Changing a nanobody against an outer membrane protein from Vibrio

The binder, a nanobody, covers a patch of strands and loops on a Vibrio outer membrane protein with a beta-barrel domain. The patch includes a proline-rich stretch, the loop that follows it, and an asparagine near the start of the chain. Everything said here about structure and binding is predicted by computation, and none of it is measured.

Target sequence: MKYIVQLILLMGLSFSAVANQQIGVGVGFHFGEKEIDQQWEDDMRLHGSIMYNQPGKLYTKAASDFKNYHTASAGFSIPVQPFEHGNASIGIGAGVLDYKYSDDSWVVSLMFASNLVYHNLGQGATIDFNSDMIALNYFISFIQ

Starting binder sequence: EVQLVESGGGLVQAGGSLRLSCVASGITLEDNFLAWYRQPPGNERDWVATIYVDLTNYADSVKGRFTVSRDNAKNTLYLQMNSLEPEDTATYYCWDQQYNIWGQGTLVTVSS

The two are predicted to dock like this:
């Protein structure tokens, strides 16, 4: 289970080294339906995350709190019509989940990413969910 | 050295056509966010057209008359300009957002 995160990241990194790419780092928040009665000290809902986005091809994401929540996702990254000073992508995909407070080992993943022309900086967000959990991520990204 | 070089500018009569080229060296243009801008004499630089992956967008003033395209094999960005008007007179610049570099520009003069 925990090595699936590494596998998906490796698959994402093997697509193209020379294509337009966003690489992001972020923080996120996860919540499971079964957390209501759990020990709050064992149940930090924060996690770190990393994202890779190649518009027109794929995005990947991995997230972990290094304790109870581990996930990796991949999906299609679909560019939207560019505007004068920027571009954006949306994505849909799926992932694997190892989460103490979820009965399922999968998530649906939705992605949004954008870049503004003036700074070679971008941002992204993902929503991962299944029947008994949701996780939100926000990323700051750089274009490579 | 990384650079973009525009060419194809010149003097043309109103109603005429020109094709501008922007050749990249030291970088590749494939799938990059690329744009054409223009600076009319005595005015600020204005956006003209953008190409991103295979998607394009145009300023309202040039839509239907100008076409942006890219040839990845030649590492070249193009701007086809048709039905030129005197108001299209400007120095035209290409821009690669991924590397944040500009060309030095090519002058287009449209006479009435």
């Amino acid at each position: 289970m925990k090595y699936i995160v590494q596998l998906i990241l490796l698959m994402g990194l093997s697509f193209s080294a020379v294509a337009n790419q966003q690489i992001g780092v972020g923080v996120g928040f996860h919540f499971g339906e079964k957390e209501i009665d759990q020990q709050w000290e064992d149940d930090m809902r924060l996690h770190g995350s990393i994202m890779y986005n190649q518009p027109g091809k794929l995005y990947t994401k991995a997230a972990s709190d290094f304790k109870n929540y581990h996930t990796a996702s991949a999906g299609f990254s679909i560019p939207v019509q560019p505007f004068e000073h920027g571009n954006a992508s949306i994505g849909i995909g799926a992932g694997v989940l190892d989460y103490k407070y979820s009965d399922d080992s999968w998530v649906v993943s939705l992605m949004f990413a954008s870049n503004l022309v003036y700074h070679n900086l971008g941002q992204g967000a993902t929503i991962d969910f299944n029947s008994d959990m949701i996780a939100l991520n926000y990323f700051i990204s750089f274009i490579q | 050295e990384v650079q973009l070089v525009e060419s194809g500018g010149g003097l043309v009569q109103a109603g005429g056509s020109l094709r501008l080229s922007c050749v990249a060296s030291g970088i590749t243009l494939e799938d990059n966010f690329l744009a054409w801008y223009r600076q009319p004499p005595g005015n600020e630089r204005d956006w003209v057209a953008t190409i991103y992956v295979d998607l394009t967008n145009y300023a309202d003033s040039v839509k239907g008359r100008f076409t942006v395209s890219r040839d990845n094999a030649k590492n070249t960005l193009y701007l086809q300009m048709n039905s030129l008007e005197p108001e299209d007179t400007a120095t035209y610049y290409c821009w690669d957002q991924q590397y944040n570099i500009w060309g030095q520009g090519t002058l287009v003069t449209v006479s009435s």

Residues are numbered sequentially along each chain, without an antibody numbering scheme. Of the binder's three recognition loops, CDR2 initially lies along target Pro79 to Pro82, CDR1 meets target Gly86 and Asn87, and CDR3 reaches target Val117 and Asn20. Each round makes one change to the baseline, the best binder so far, and compares the two.

Q: Would the binder bind better or worse with tyrosine in place of Asp31, in CDR1?

A: Neither, it is predicted to be similar. The aspartate only grazes target Asn20 and Lys57, whereas the tyrosine rests against Lys57 and forms a hydrogen bond to Asn20 through its own backbone. These closer contacts bring no clear benefit, and the baseline keeps Asp31.

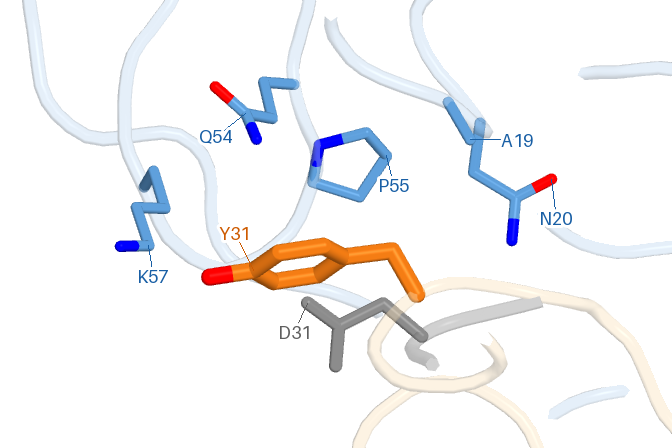
Tyrosine in place of Asp31 near target Asn20 and Lys57, with the old side chain gray, the new one orange and target residues blue. In every panel, a dashed line is a polar contact in that particular model; a bond that most other predictions lack is treated as absent in the text.

Q: What happens to binding when CDR2 carries phenylalanine in place of Tyr52?

A: Predicted binding improves. Both rings lie against target Pro55, Pro79, Pro82 and Asn87, and only the tyrosine's hydrogen bond to Asn87 disappears. Prolines offer good nonpolar surfaces for an aromatic ring, so the hydroxyl may cost more to bury here than its bond repays. Phe52 joins the baseline.

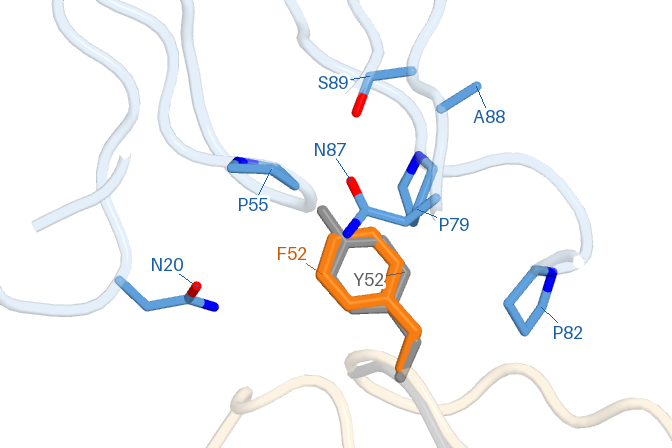
Phenylalanine in place of Tyr52, with target Pro55, Pro79, Pro82 and Asn87.

Q: What does phenylalanine in place of Asn57, also in CDR2, do to affinity?

A: It sharply reduces predicted affinity. The asparagine touches target Pro82 and hydrogen-bonds to its backbone, while the variant has no reliable bound position. A phenyl ring cannot form that bond and may also be too bulky. Asn57 stays.

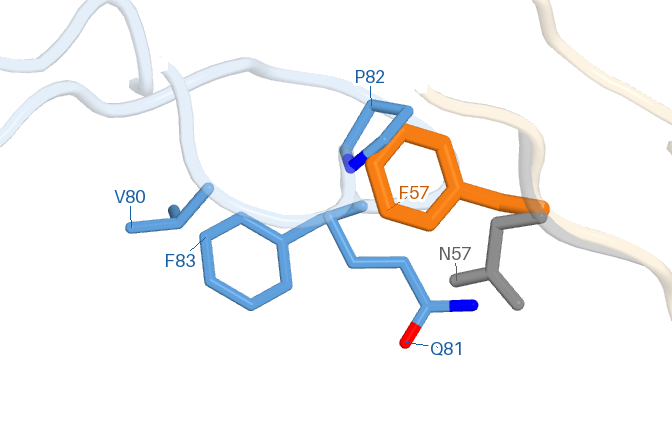
Phenylalanine in place of Asn57, laid onto the earlier design's pose beside target Gln81 and Pro82.

Q: Does asparagine in place of Gln98, in CDR3, strengthen binding?

A: Yes, it is predicted to. In the current baseline, the glutamine's backbone bonds to target Asn120, and the residue also hydrogen-bonds to the backbone of target Gln144. Asparagine gives up the Asn120 bond but keeps the one to Gln144, sits against that residue, and adds a bond to target Asn20. The shorter side chain seems to place its amide better. Asn98 is carried forward.

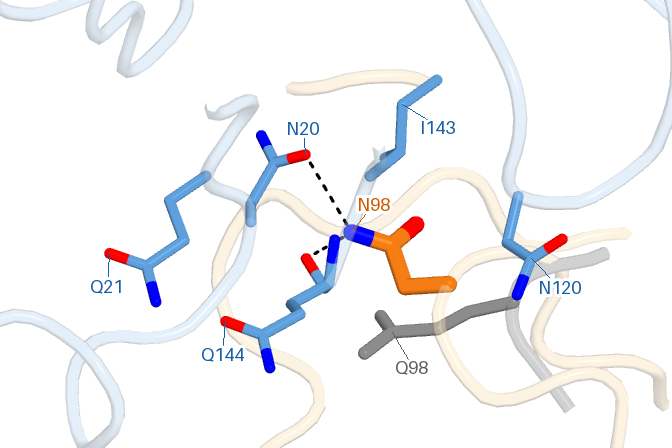
Asparagine in place of Gln98, with target Asn20, Asn120 and Gln144.

Q: Does histidine in place of Asn100, in CDR3, make this a weaker binder?

A: No, predicted binding is about unchanged. The asparagine leans on target His119. Histidine spreads across target Tyr118, His119 and Asn120 and bonds to the backbone of Asn120, yet the wider contact yields no evident gain. The baseline retains Asn100.

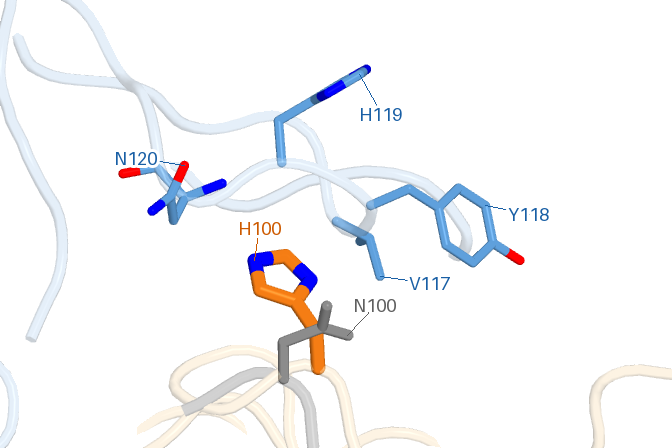
Histidine in place of Asn100, with target Tyr118, His119 and Asn120.

Q: Is binding preserved, improved or reduced with glutamate in place of Asn32, in CDR1?

A: Greatly reduced, in the prediction. The asparagine hydrogen-bonds to the backbone of target Asn20, but with glutamate no dependable complex emerges. Extra length, negative charge or the lost bond could be responsible, and this round cannot separate them. The change is dropped.

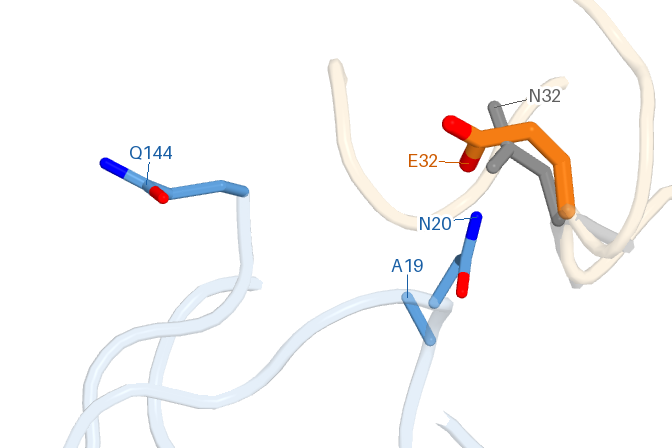
Glutamate in place of Asn32, near target Ala19 and Asn20.

Q: Would the binder bind better or worse with arginine in place of Phe52?

A: Much worse, by prediction. The ring's fit against target Pro55, Pro79, Pro82 and Asn87 gives way to an uncertain placement of the binder. A flexible, charged side chain is probably a poor match for this largely nonpolar site. Phe52 remains.

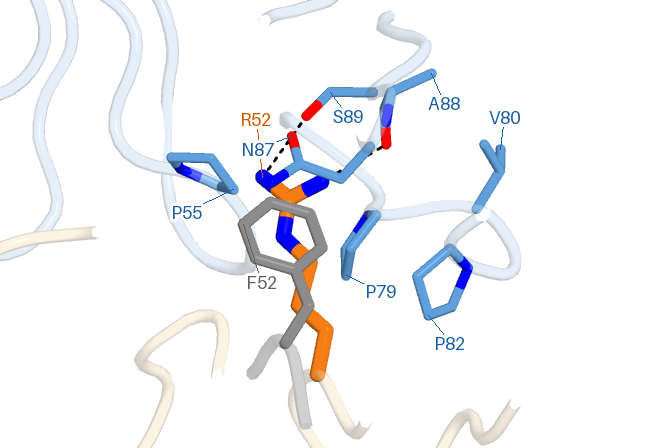
Arginine in place of Phe52, with target Pro55, Pro79, Pro82 and Asn87.

Q: What happens to binding when the binder carries aspartate in place of Asn32?

A: Predicted binding deteriorates badly. The bond to the backbone of target Asn20 goes, and aspartate merely brushes target Ala19 and Asn20. Since aspartate is about the size of asparagine, length alone cannot explain why both acidic residues fare poorly. The baseline stands.

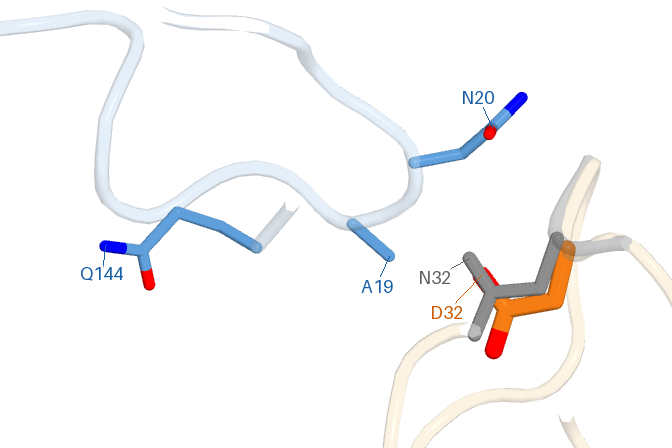
Aspartate in place of Asn32, near target Ala19 and Asn20.

Q: What does glycine in place of Asn32 do to affinity?

A: It raises predicted affinity. Glycine also loses the bond and hardly meets target Ala19 and Asn20, so that bond is dispensable and charge is the likelier problem with the acids. Elsewhere, binder Thr28 reaches target Val18, binder Tyr37 bonds to target Glu84, and binder Thr50 bonds to the Glu84 backbone. Contacts are lost from binder Asp31 to target Asn20, binder Phe33 to target Pro82, and binder Gln97 to target Asn87. Glycine's smallness and flexibility may let the interface settle differently. Gly32 enters the baseline.

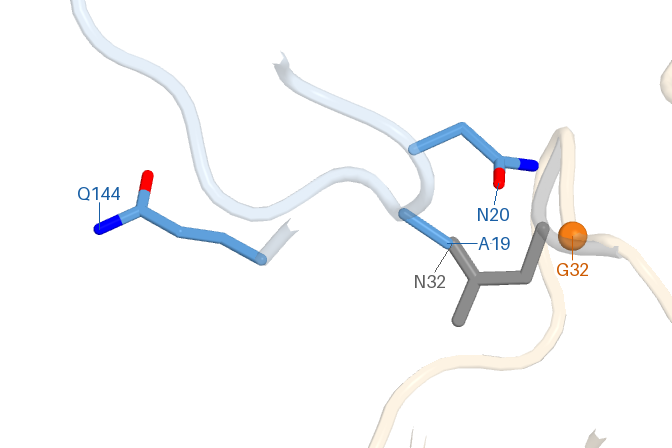
Glycine in place of Asn32, near target Ala19 and Asn20.

Q: Does valine in place of Asn98 strengthen binding?

A: No, binding is predicted to get much weaker. Asn98 now hydrogen-bonds to target Asn20 and touches target Ile143, whereas the valine variant cannot be placed with confidence. Valine might seem a good neighbor for isoleucine, but it lacks the amide of asparagine and glutamine, which suggests that polar bonding matters more here. Asn98 is kept.

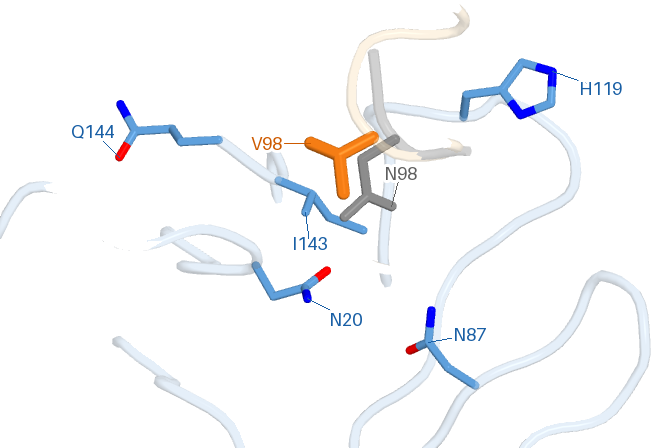
Valine in place of Asn98, laid onto the earlier design's pose near target Asn20, Ile143 and Gln144.

Q: Does phenylalanine in place of Trp95, in CDR3, make this a weaker binder?

A: No, binding is expected to stay about level. Tryptophan lies against target His85 and His119, while the smaller ring makes no consistent contact, and the bond from binder Tyr37 to target Glu84 also disappears. These contacts apparently contribute little in this setting. With nothing gained, Trp95 stays.

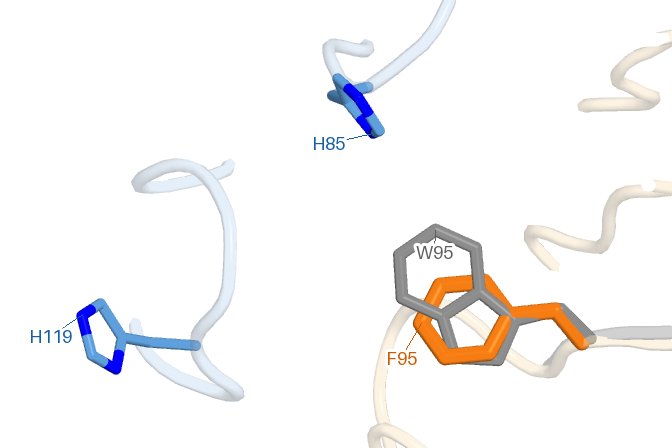
Phenylalanine in place of Trp95, with target His85 and His119.

Q: Is binding preserved, improved or reduced with tyrosine in place of Asp31, now that the baseline has Phe52, Asn98 and Gly32?

A: Improved, according to the prediction. The aspartate here has a salt bridge to target Lys57 and a backbone bond to target Asn20, and tyrosine trades these for nonbonded contact with the lysine, whose long carbon chain can suit a ring. Binder Glu30 now bonds to Asn20 through its own backbone, and binder Tyr99 touches Asn20 and bonds to that residue's backbone. Binder Thr28 leaves target Val18, and binder Gln97 loses a bond to target His85. The same change was neutral in the first round, so its value appears to depend on the intervening changes, though it is unclear which. Tyr31 joins the baseline.

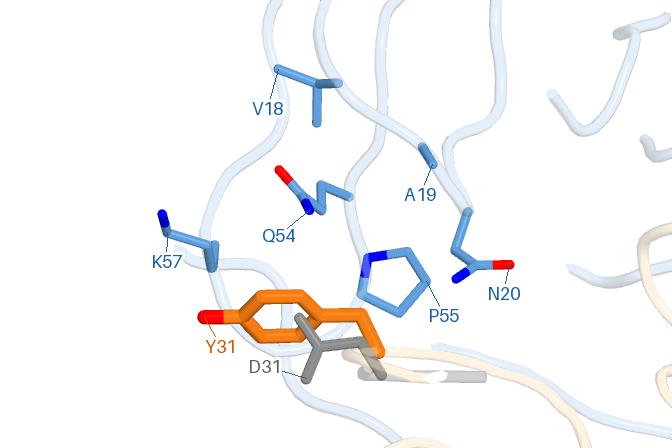
Tyrosine in place of Asp31, with target Val18, Asn20 and Lys57.

Q: Would the binder bind better or worse with asparagine in place of Phe33, in CDR1?

A: Far worse, the prediction says. The ring covers target His85, Gly86 and Asn87, while asparagine offers only a hydrogen bond to Asn87. Binder Tyr31 gains a backbone bond to target Asn20, but binder Tyr37 and Thr50 lose their bonds to target Glu84, as does binder Tyr99 to the Asn20 backbone. A small polar group seems unable to replace a broad surface against this loop. Phe33 stays.

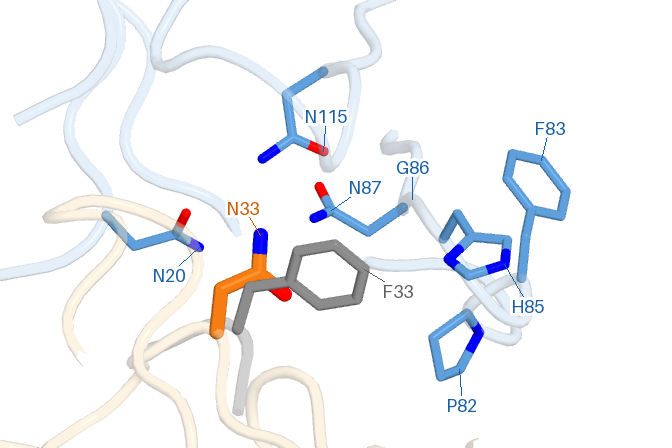
Asparagine in place of Phe33, with target His85, Gly86 and Asn87.

Q: What happens to binding when the binder carries leucine in place of Phe33?

A: Predicted binding deteriorates steeply. Leucine still meets target Gly86 and Asn87 but misses His85. Binder Trp95 also leaves His85, and bonds from binder Glu30 to target Asn20 and binder Tyr37 to target Glu84 vanish, although binder Asn98 gains a backbone-to-backbone bond with target Asn120. Being nonpolar is apparently not enough, and the ring's size or flatness probably matters. The baseline is unchanged.

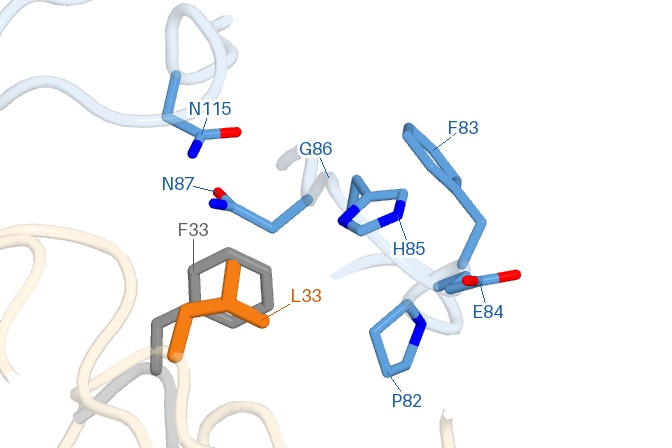
Leucine in place of Phe33, with target His85, Gly86 and Asn87.

Q: What does aspartate in place of Gly32 do to affinity?

A: It greatly lowers predicted affinity. Glycine scarcely touches target Asn20, yet replacing it leaves no trustworthy bound arrangement. This agrees with the earlier acidic variants and suggests that the position has little tolerance for a carboxylate. Gly32 remains.

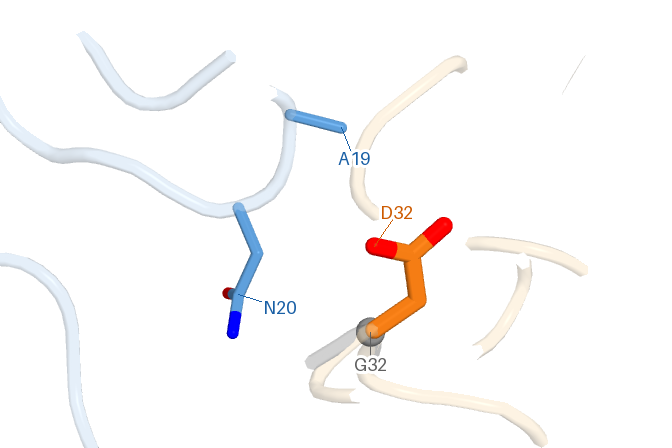
Aspartate in place of Gly32, near target Ala19 and Asn20.

Q: Does aspartate in place of Asn57 strengthen binding?

A: No, predicted binding is much weaker. Asparagine holds target Pro82 by touch and by a hydrogen bond to its backbone, while the aspartate variant finds no convincing position. Aspartate has nearly the same shape but, like phenylalanine, cannot donate a side-chain hydrogen bond to a backbone carbonyl. That shared lack plausibly explains both results. Asn57 is retained.

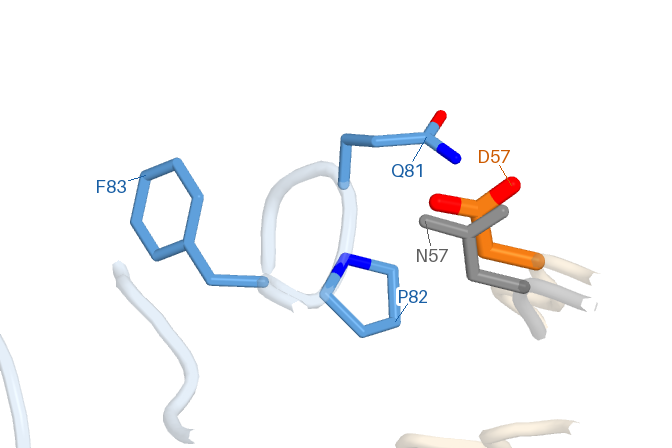
Aspartate in place of Asn57, beside target Gln81 and Pro82.

Q: Does aspartate in place of Leu29, in CDR1, make this a weaker binder?

A: Yes, far weaker in the prediction. Leucine only skims target Asn20, and aspartate only skims Ala19 and Asn20, so direct contacts do not explain it. Binder Glu30 loses its bond to Asn20, and binder Tyr37 and Thr50 lose theirs to target Glu84. New bonds from binder Tyr31 to Asn20 and binder Gln97 to target Asn87 do not compensate. Leucine may support the shape of CDR1, and it stays.

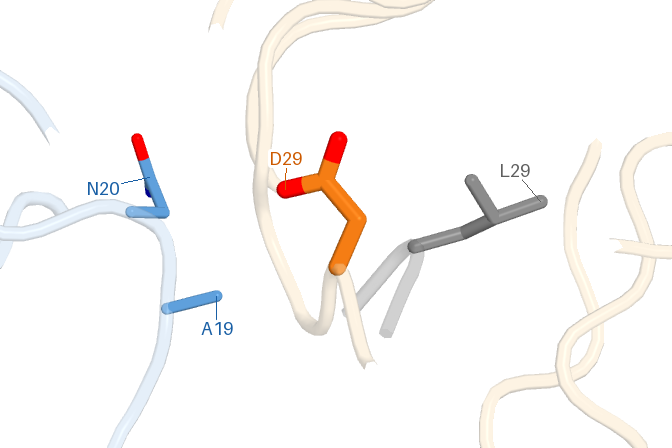
Aspartate in place of Leu29, near target Ala19 and Asn20.

The best design overall has tyrosine in place of Asp31, glycine in place of Asn32, phenylalanine in place of Tyr52 and asparagine in place of Gln98. It is predicted to bind far better than the starting binder, with moderate confidence in the modelled interface.

Final binder sequence: EVQLVESGGGLVQAGGSLRLSCVASGITLEYGFLAWYRQPPGNERDWVATIFVDLTNYADSVKGRFTVSRDNAKNTLYLQMNSLEPEDTATYYCWDQNYNIWGQGTLVTVSS

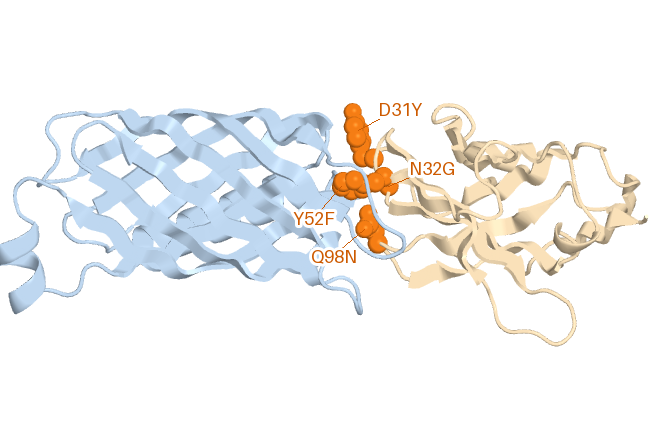
The whole final complex, with the target pale blue, the binder pale orange and side chains that differ from the start as orange spheres.

For this target, the predictions favor aromatic rings and well-placed neutral amides. Binder position 52 does best with phenylalanine against target Pro55, Pro79 and Pro82, and position 33 with phenylalanine over target His85 to Asn87. Asparagine suits binder position 57, bonding to the target Pro82 backbone, and position 98, bonding to target Asn20. In CDR1, the favored combination is leucine at 29, glycine at 32 and, with the other retained changes, tyrosine at 31 against target Lys57. Binder positions 95 and 100 tolerate the alternatives tried.

The predictions argue against acidic side chains at binder positions 29, 32 and 57, arginine at 52, smaller non-aromatic residues at 33, and nonpolar replacements for the amides at 57 and 98. They also caution against judging a change by added contacts alone, since a side chain can give up a hydrogen bond and still improve predicted binding.